The target is the flagellar protein FliT from Halorhodospira: MAGGEGSGGGEERAAVAVTARRLRELSRQMRRCAEAGDWDGVMERNGLREKQARQLPEDPNHPGADLARQALAESLECDRAVRAWMEAERDRLGAASRDEHHQREARDAYSRYSD

The starting binder is an antibody Fv: VH: EVQLVESGGGLVQPGGSLRLSCAASGFTFSSYSMNWVRQAPGKGLEWVGEIRNKANSYTTHYAESVKGRFTISRDDSKNSLYLQMNSLKTEDTAVYYCARASLLSGDDSLTGLGFSPWGQGTTVTVSS VL: DIVMTQTPLSLSVTPGQPASISCKSSQSLLGSNNFTSLNWVLQKPGQSPQRLIYEVDNRASGVPDRFSGSGSGTDFTLKISRVEAEDVGVYYCMQDLSGVTFGQGTKLEIK

The two are predicted to dock like this:
């Protein structure tokens, strides 16, 4: 029952898979935070994600090296998606500010975002 | 400014009912799970319960001490959280705080981010 | 319910000296996602509670670096490297893995 002595490459790969799942969950939450305008939430989750990523193997011969590469690629794609969301939201606010009645309010909003 | 303001506290007799409200501003209320926490005079903090966001089907959970007597609800269109308290007991006397939990969207399994912000509290006194 | 036990319940510290608060949970706070759902909350005199540390060792925004958290599983510690007068208040550990429960609180006072 306790045949735990055969724990080599299988256990090392399984640990990478757990880390990869944590990275994916943090990335999913980062996207939701961004969509909600919760940039503190994005920053907090990114910090947690960076801590998890440091646990990934760098050795290309590690049993979980492919899982590690895929997890990092997914994290980078999340970064691109969050940046794209932020830029699209800025462009939408810029288009809305062309209304003459709201020009001053839009300048104040731009000032807050550009800091 | 992110802000939570409780209201509806007061004096009530044992067996009575009272409804608390929490008005939220400065953030997207509908994206967050919300909590009620209470503090009896001179005592520590005690969690009352939570209500999750729409993406999590507004699921509620309660501390055992209040199950069946208290009901948490929310109205996202009014940025408001509510606590309906029925069959009140003297041990329900406390300051009641609303608190915002971490952002949850769907099947969020990540925990450990705690509550921020907290409201200023509203006082409920249950006495005969 | 997960029971949270703090020690000491009261702590009197000379300014500039360190302080340490222990928190023990009745079961592991390690979640299936491999995060540990342990937080610290500070309630200053006359104020509402505020988040101090989340997920064991992450300082909330605006919290000075003299505050640090550590621990794993069921045993956790909050440390203040050099206590200042503004640190007075009641410190609670808090789990949010299964429902939410708080420790009893540790009242920190200045000698």
């Amino acid at each position: 029952m306790a045949g735990g002595e055969g724990s080599g490459g299988g256990e090392e790969r399984a640990a990478v898979a757990v880390t990869a799942r944590r990275l994916r969950e943090l990335s999913r939450q980062m996207r939701r935070c961004a969509e909600a305008g919760d940039w503190d939430g994005v920053m907090e989750r990114n910090g947690l994600r960076e801590k998890q990523a440091r646990q990934l193997p760098e050795d290309p011969n590690h049993p979980g090296a492919d899982l590690a590469r895929q997890a990092l690629a997914e994290s980078l794609e999340c970064d691109r998606a969050v940046r794209a969301w932020m830029e699209a939201e800025r462009d939408r606010l810029g288009a809305a500010s062309r209304d003459e009645h709201h020009q001053r309010e839009a300048r104040d909003a731009y000032s807050r975002y550009s800091d | 400014e992110v802000q939570l303001v409780e209201s509806g506290g007061g004096l009530v007799q044992p067996g009575g009912s009272l409804r608390l409200s929490c008005a939220a501003s400065g953030f997207t209320f509908s994206s967050y799970s919300m909590n009620w926490v209470r503090q009896a005079p001179g005592k520590g903090l005690e969690w009352v319960g939570e209500i999750r966001n729409k993406a999590n089907s507004y699921t509620t959970h309660y501390a055992e001490s209040v199950k069946g007597r208290f009901t948490i609800s929310r109205d996202d269109s009014k940025n408001s959280l509510y606590l309906q308290m029925n069959s009140l007991k003297t041990e329900d006397t406390a300051v009641y705080y609303c608190a915002r939990a971490s952002l949850l969207s769907g099947d969020d399994s990540l925990t450990g981010l705690g509550f921020s912000p907290w409201g200023q509290g509203t006082t409920v006194t249950v006495s005969s | 319910d997960i029971v949270m036990t703090q020690t000491p319940l009261s702590l009197s510290v000379t300014p500039g000296q360190p302080a340490s608060i222990s928190c023990k949970s009745s079961q592991s706070l390690l979640g299936s996602n491999n995060f540990t759902s342990l937080n610290w909350v500070l309630q200053k005199p006359g104020q509402s509670p505020q988040r101090l540390i989340y997920e064991v060792d992450n300082r909330a925004s605006g919290v000075p670096d003299r505050f640090s958290g550590s621990g794993s599983g069921t045993d956790f510690t909050l440390k203040i490297s050099r206590v200042e007068a503004e640190d007075v208040g009641v410190y609670y550990c808090m789990q949010d893995l299964s429902g939410v429960t708080f420790g009893q609180g540790t009242k920190l006072e200045i000698k």

The site lies on FliT's helices, where Leu26 and Leu48 offer hydrophobic surface among charged and polar residues such as Arg22, Glu25, Glu44, Arg45 and Lys51. Antibody residues are marked VH or VL and numbered sequentially along each chain; unmarked residues belong to FliT. The structures are predicted, and every binding verdict is computed from their interfaces, not measured. Each design is built on and compared with the baseline, the best sequence so far.

What happens with VH Asp107Glu + VH Asp108Glu + VL Asn58Tyr? Both CDR-H3 aspartates sit near the like-charged Glu25, and VH Asp107 forms a salt bridge with Arg28. VL Asn58, in CDR-L2, grazes Leu48 and Lys51.

Predicted affinity falls sharply, and the swaps are dropped. No reliable bound structure emerges to show which of the larger side chains is responsible.

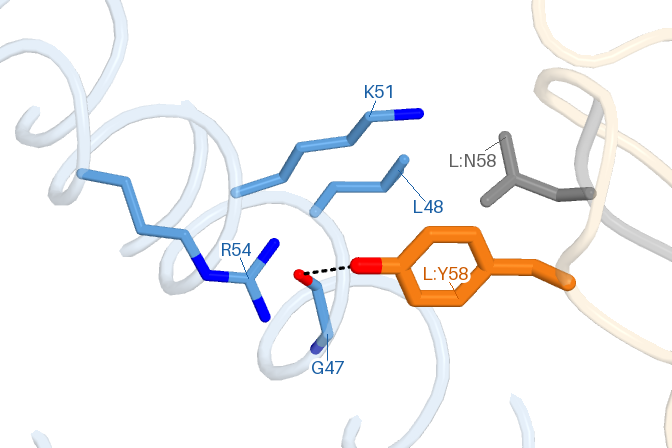
VL Asn58Tyr near Leu48 and Lys51, with the old side chain gray, the new one orange and FliT residues blue. In every panel, a dashed line is a polar contact in that particular model; a bond that most other predictions lack is treated as absent in the text.

How does VH Asp107Arg + VH Asp108Thr fare? It removes both negative charges near Glu25 and puts a positive one where the partner of Arg28 was.

The calculation strongly disfavors it. The binding geometry is uncertain, but any attraction to Glu25 may be outweighed by repulsion from Arg28.

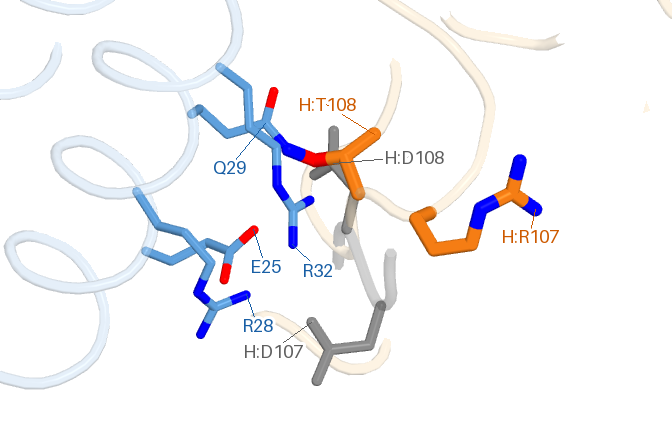
VH Asp107Arg + VH Asp108Thr beside Glu25, Arg28, Gln29 and Arg32.

What about VH Asp108Leu alone, which replaces an acid near Glu25 with a hydrophobic side chain?

This is predicted to weaken binding, so the baseline stays. With no dependable pose the cause is unclear, but removing an apparent charge repulsion is not enough here.

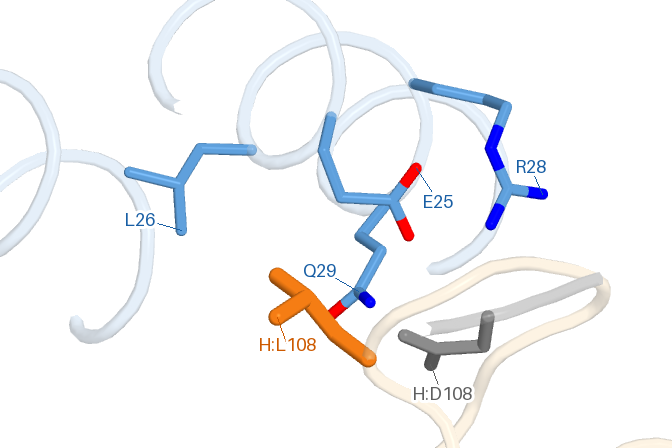
VH Asp108Leu laid onto the baseline pose, near Glu25, Leu26 and Arg28.

What does VL Asp57Tyr do? The original CDR-L2 aspartate forms a salt bridge with Lys51.

Predicted affinity falls, and the antibody cannot be placed with confidence. The likely cost is the charge pair, which neutral tyrosine cannot reproduce.

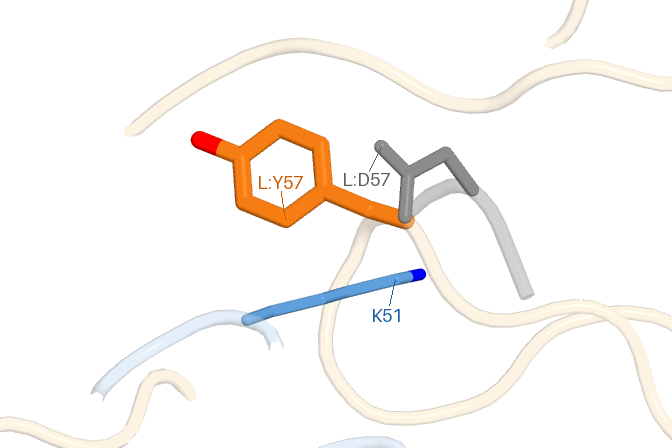
VL Asp57Tyr next to Lys51.

Where does VH Asp108Glu + VL Asn33Asp + VL Asn58Tyr lead? VH Asp108 neighbors Glu25, VL Asn33 in CDR-L1 has a backbone hydrogen bond with Arg22, and VL Asn58 brushes Leu48 and Lys51.

Binding is predicted to weaken greatly, with no trustworthy pose. VH Glu108 and VL Tyr58 have now appeared together in two large losses, making either a suspect.

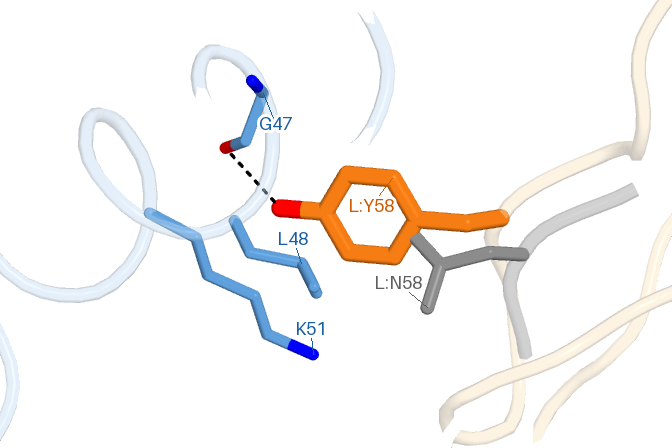
VL Asn58Tyr with Gly47, Leu48 and Lys51.

What is the effect of VH Ser33Ala, at a CDR-H1 position with no consistent FliT contact?

Predicted affinity is essentially unchanged, and the baseline is retained. Alanine makes no lasting contact either, so the serine hydroxyl probably contributes little.

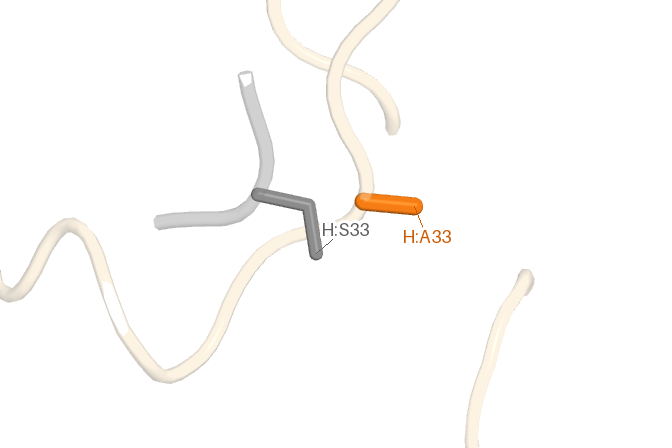
VH Ser33Ala, with no FliT residue near enough to draw.

And VH Asp107Glu + VL Asn33Asp + VL Phe35Thr? VH Asp107 pairs with Arg28 near Glu25, and VL Asn33 has its backbone bond with Arg22. VL Phe35, also in CDR-L1, rests against Arg22, Leu48 and Gln52.

The calculation favors this design, which becomes the baseline. VL Asp33 and VL Thr35 both lie against Arg22, which gains salt bridges to VL Asp33 and the unchanged VL Glu55. VH Glu107 has no persistent contact, giving up both the Arg28 bridge and the closeness to Glu25. A more acidic setting for Arg22 plausibly explains the gain, though no swap can be credited individually.

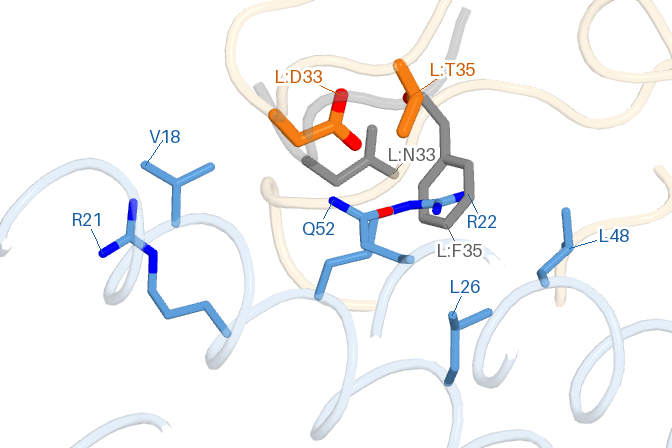
VL Phe35Thr + VL Asn33Asp around Arg22, with Leu48 and Gln52 also shown.

What comes of VL Ser32Val + VL Asn58Trp? The CDR-L1 serine just reaches Val18, while the asparagine skims Leu48 and Lys51.

Predicted affinity falls steeply, and no clear binding mode remains. Another aromatic at VL 58 in a losing design hints that rings fit poorly there, although the valine could also matter.

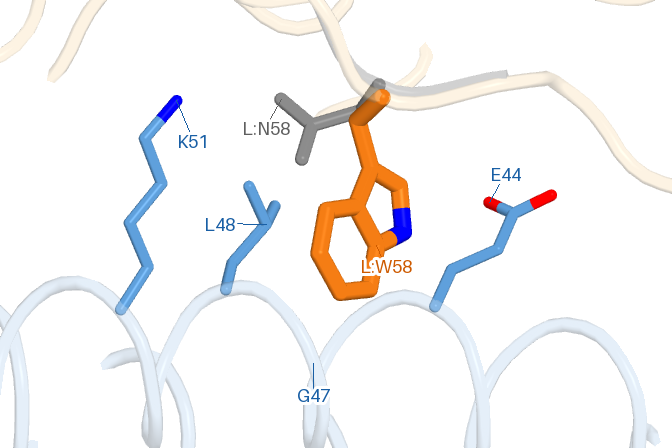
VL Asn58Trp near Glu44, Gly47, Leu48 and Lys51.

How does VH Leu113His + VL Thr35Ile compare? The CDR-H3 leucine leans on Leu48, and the threonine on Arg22.

It is disfavored by the calculation and set aside. VH His113 only grazes Arg45 and Leu48. VL Ile35 still meets Arg22, but VL Asp33 loses its salt bridge there and VH Leu104 loses its packing with Gln29. These losses seem to outweigh new contacts from VH Thr28 to Ala36 and from VH Tyr32 to Ala36 and Asp38.

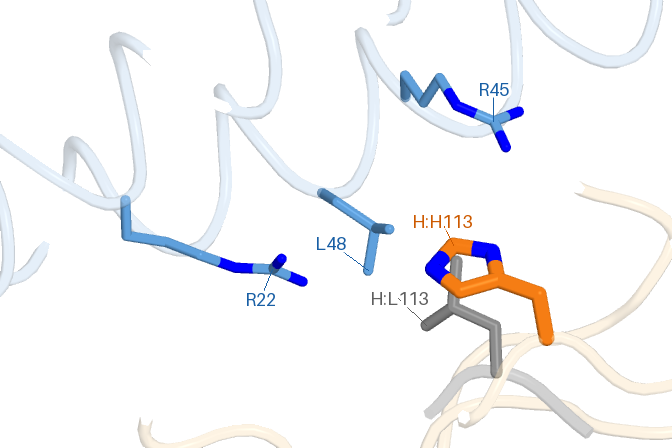
VH Leu113His among Arg22, Arg45 and Leu48.

What if VL Asn58Gln lengthens the amide side chain that lightly contacts Leu48 and Lys51?

Predicted affinity rises, and the swap joins the baseline. VL Gln58 settles against Lys51, while backbone hydrogen bonds appear between VL Asn34 and Gln55 and between VL Glu55 and Lys51. The extra methylene probably supplies reach without the bulk of a ring.

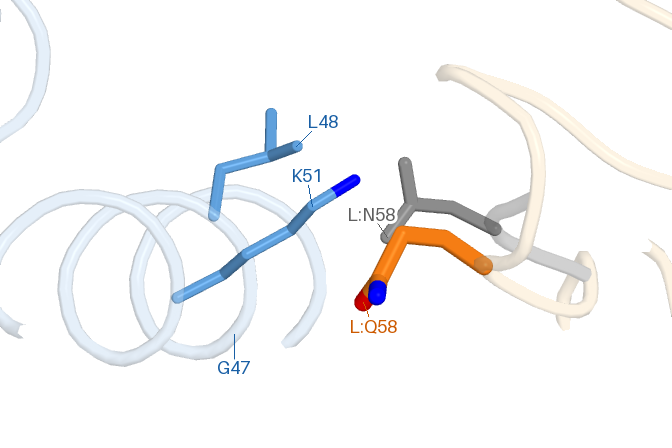
VL Asn58Gln beside Gly47, Leu48 and Lys51.

What follows from VL Tyr54Thr + VL Asp57Leu? The framework tyrosine covers Glu44 and Leu48, and the aspartate pairs with Lys51.

The pair is predicted to weaken binding considerably. No pose is convincing, but losing a broad packing surface along with a salt bridge is a reasonable explanation.

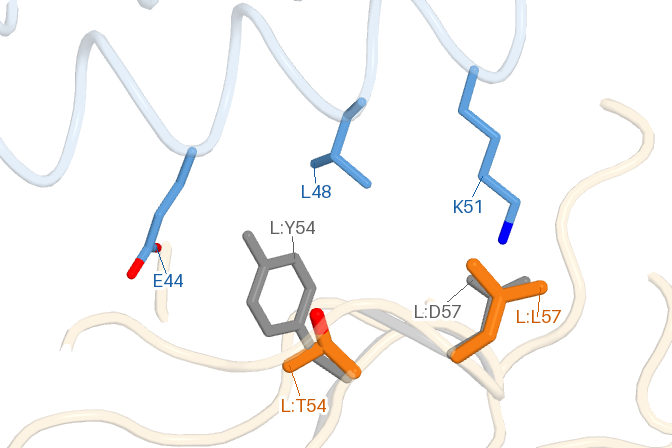
VL Tyr54Thr + VL Asp57Leu overlaid on the baseline pose, with Glu44, Leu48 and Lys51.

How about VH Leu113Met + VL Ser32Ile + VL Glu55Arg? VH Leu113 contacts Leu48, and VL Ser32 brushes Val18. VL Glu55, in CDR-L2, bridges to Arg22, lies against Leu48 and shares a backbone hydrogen bond with Lys51.

This design is heavily disfavored by the calculation, and its contacts cannot be read reliably. Reversing a charge between Arg22 and Lys51 is the likeliest problem, though it is not tested alone.

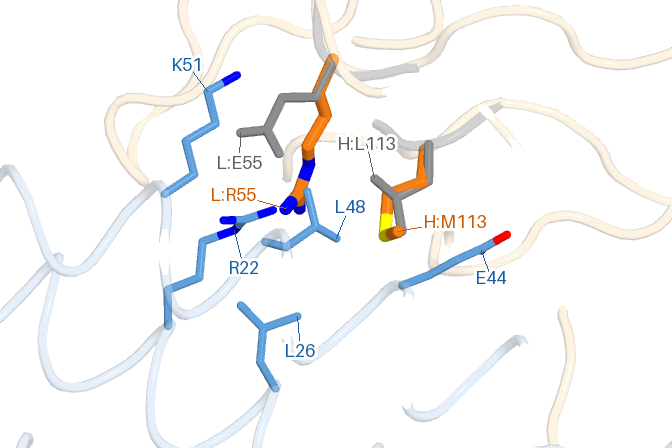
VL Glu55Arg + VH Leu113Met placed on the baseline pose, near Arg22, Leu48 and Lys51.

What does VH Leu104Ala + VH Leu113Thr do to CDR-H3? VH Leu104 rests on Gln29 and Arg32, with a backbone hydrogen bond to Gln29, and VH Leu113 rests on Leu48.

It is predicted to strengthen binding, and both swaps enter the baseline. VH Ala104 keeps the backbone bond, VH Thr113 keeps the Leu48 contact, and VH Leu103 gains packing against Arg45 and Leu48. The smaller side chains may together let the loop seat that leucine better.

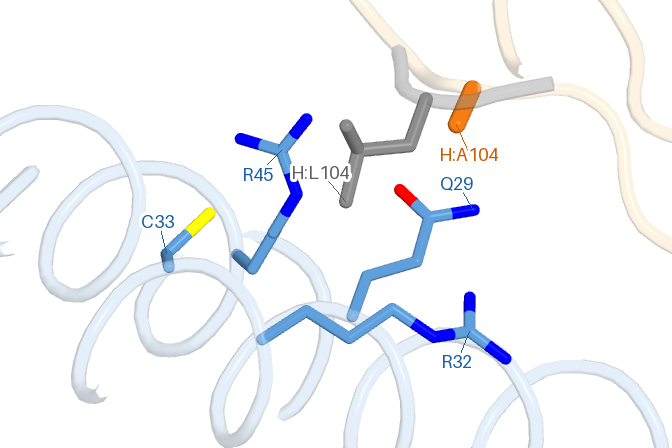
VH Leu104Ala near Gln29, Arg32, Cys33 and Arg45.

What results from VH Gly106Ser + VH Leu110His + VL Tyr54Gly? In CDR-H3, the glycine skims Glu25 and the leucine lies across Arg22 and Glu25. The tyrosine covers Glu44 and Leu48.

Predicted affinity falls far below the baseline. VH Ser106 hydrogen-bonds to Glu25 and VL Gln58 reaches Leu48, but VH His110 and VL Gly54 hold no stable contact, and VH Thr113 loses Leu48. The additions apparently cannot repay so much lost packing.

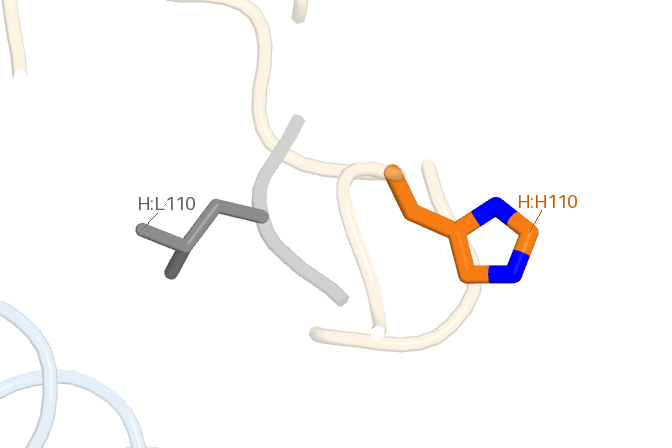
VH Leu110His, with the old binder laid onto the new pose and no FliT residue close enough to draw.

How does VL Ser32Ala + VL Asn34Leu + VL Gln58Tyr turn out? In CDR-L1, the serine grazes Val18 and the asparagine has a backbone hydrogen bond with Gln55. The glutamine sits against Lys51.

Binding is predicted to weaken markedly, and the pose is unresolved. The result fits the pattern for aromatics at VL 58, but the CDR-L1 swaps may share responsibility.

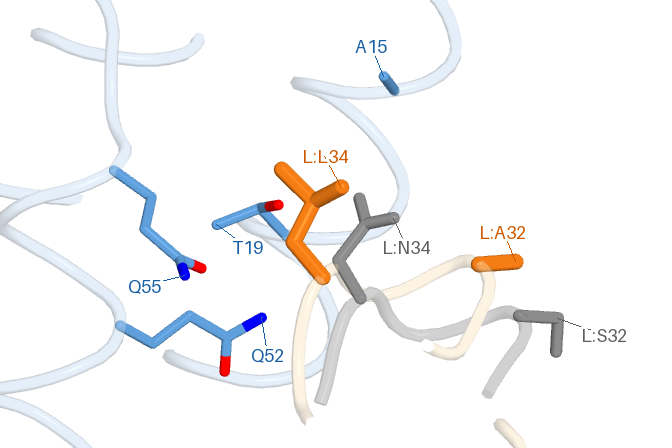
VL Asn34Leu + VL Ser32Ala near Ala15, Thr19, Gln52 and Gln55.

What changes with VH Leu103Tyr + VH Asp108Glu? The leucine nestles among Leu26, Arg45 and Leu48, and in this baseline the aspartate lies against Arg21.

The calculation disfavors the pair. VH Tyr103 keeps those neighbors and hydrogen-bonds to Glu44, VH Glu108 adds a salt bridge with Arg21 and contact with Glu25, and VH Leu110 reaches Leu26. VL Ser61 shifts its hydrogen bonding from Asp40 to Glu44. The contacts do not clearly explain the decline, though VH Thr113 and VL Tyr54 both lose their hold on Leu48.

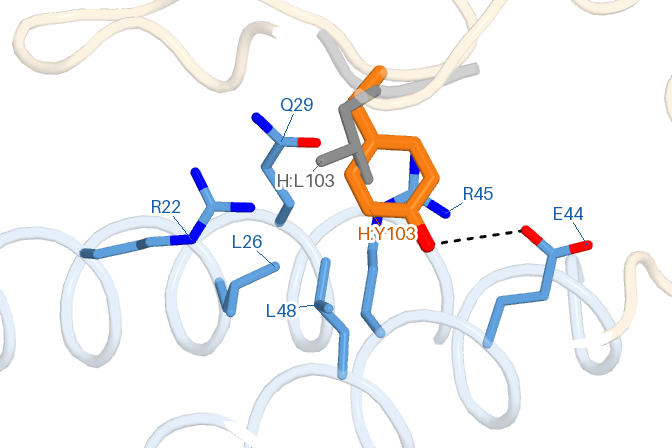
VH Leu103Tyr among Leu26, Glu44, Arg45 and Leu48.

Where does VH Leu103Ile + VH Leu110Trp + VL Tyr54Arg land? VH Leu103 contacts Leu26, Arg45 and Leu48, VH Leu110 contacts Arg22 and Glu25, and VL Tyr54 contacts Glu44 and Leu48.

Predicted affinity falls a long way, leaving no credible pose. Reshaping several packing residues at once probably spoils the fit, but their effects cannot be separated.

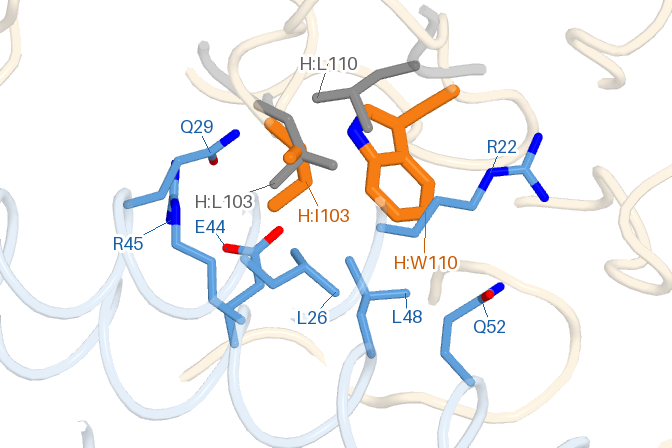
VH Leu103Ile + VH Leu110Trp with Arg22, Leu26, Arg45 and Leu48.

Which design comes out best overall? It carries VH Leu104Ala + VH Asp107Glu + VH Leu113Thr + VL Asn33Asp + VL Phe35Thr + VL Asn58Gln. Its interface is modelled with confidence, and the calculation favors it far above the start.

Its sequence is: VH: EVQLVESGGGLVQPGGSLRLSCAASGFTFSSYSMNWVRQAPGKGLEWVGEIRNKANSYTTHYAESVKGRFTISRDDSKNSLYLQMNSLKTEDTAVYYCARASLASGEDSLTGTGFSPWGQGTTVTVSS VL: DIVMTQTPLSLSVTPGQPASISCKSSQSLLGSDNTTSLNWVLQKPGQSPQRLIYEVDQRASGVPDRFSGSGSGTDFTLKISRVEAEDVGVYYCMQDLSGVTFGQGTKLEIK

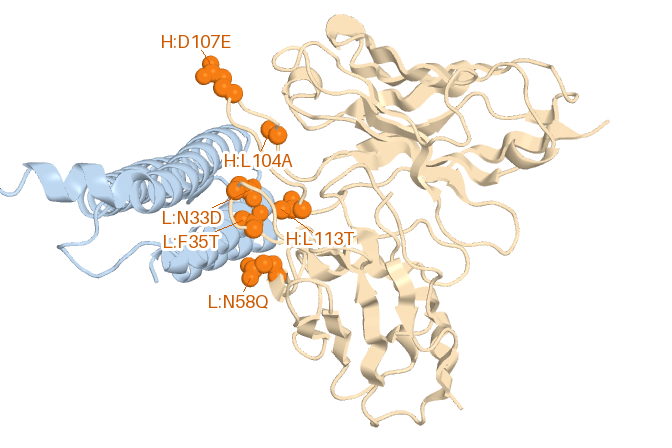
The final complex, with FliT pale blue, the antibody pale orange and the changed side chains as orange spheres.

What does FliT want from a binder? The predictions favor hydrophobic packing bordered by complementary charges. VH Leu103 covers Leu26, Arg45 and Leu48, VH Thr113 and the aromatic VL Tyr54 also meet Leu48, and VH Leu110 lies along Arg22 and Glu25. Around them, acidic VL Asp33 pairs with Arg22, VL Glu55 and VL Asp57 both end up paired with Lys51, and basic VL Arg51 pairs with Glu44. Glutamine is favored at VL 58. Smaller side chains at VH 104, VH 113 and VL 35 are also favored, though only as parts of combinations.

The predictions argue against removing the CDR-L2 acids, uncovering Leu48 or replacing VH Asp108. Aromatics at VL 58 and replacements of VH Leu103, VH Leu110 or VL Tyr54 appear only in disfavored designs, although always alongside other swaps. On this surface, the calculation tends to prefer keeping the packing around Leu48 over adding polar bonds at its expense.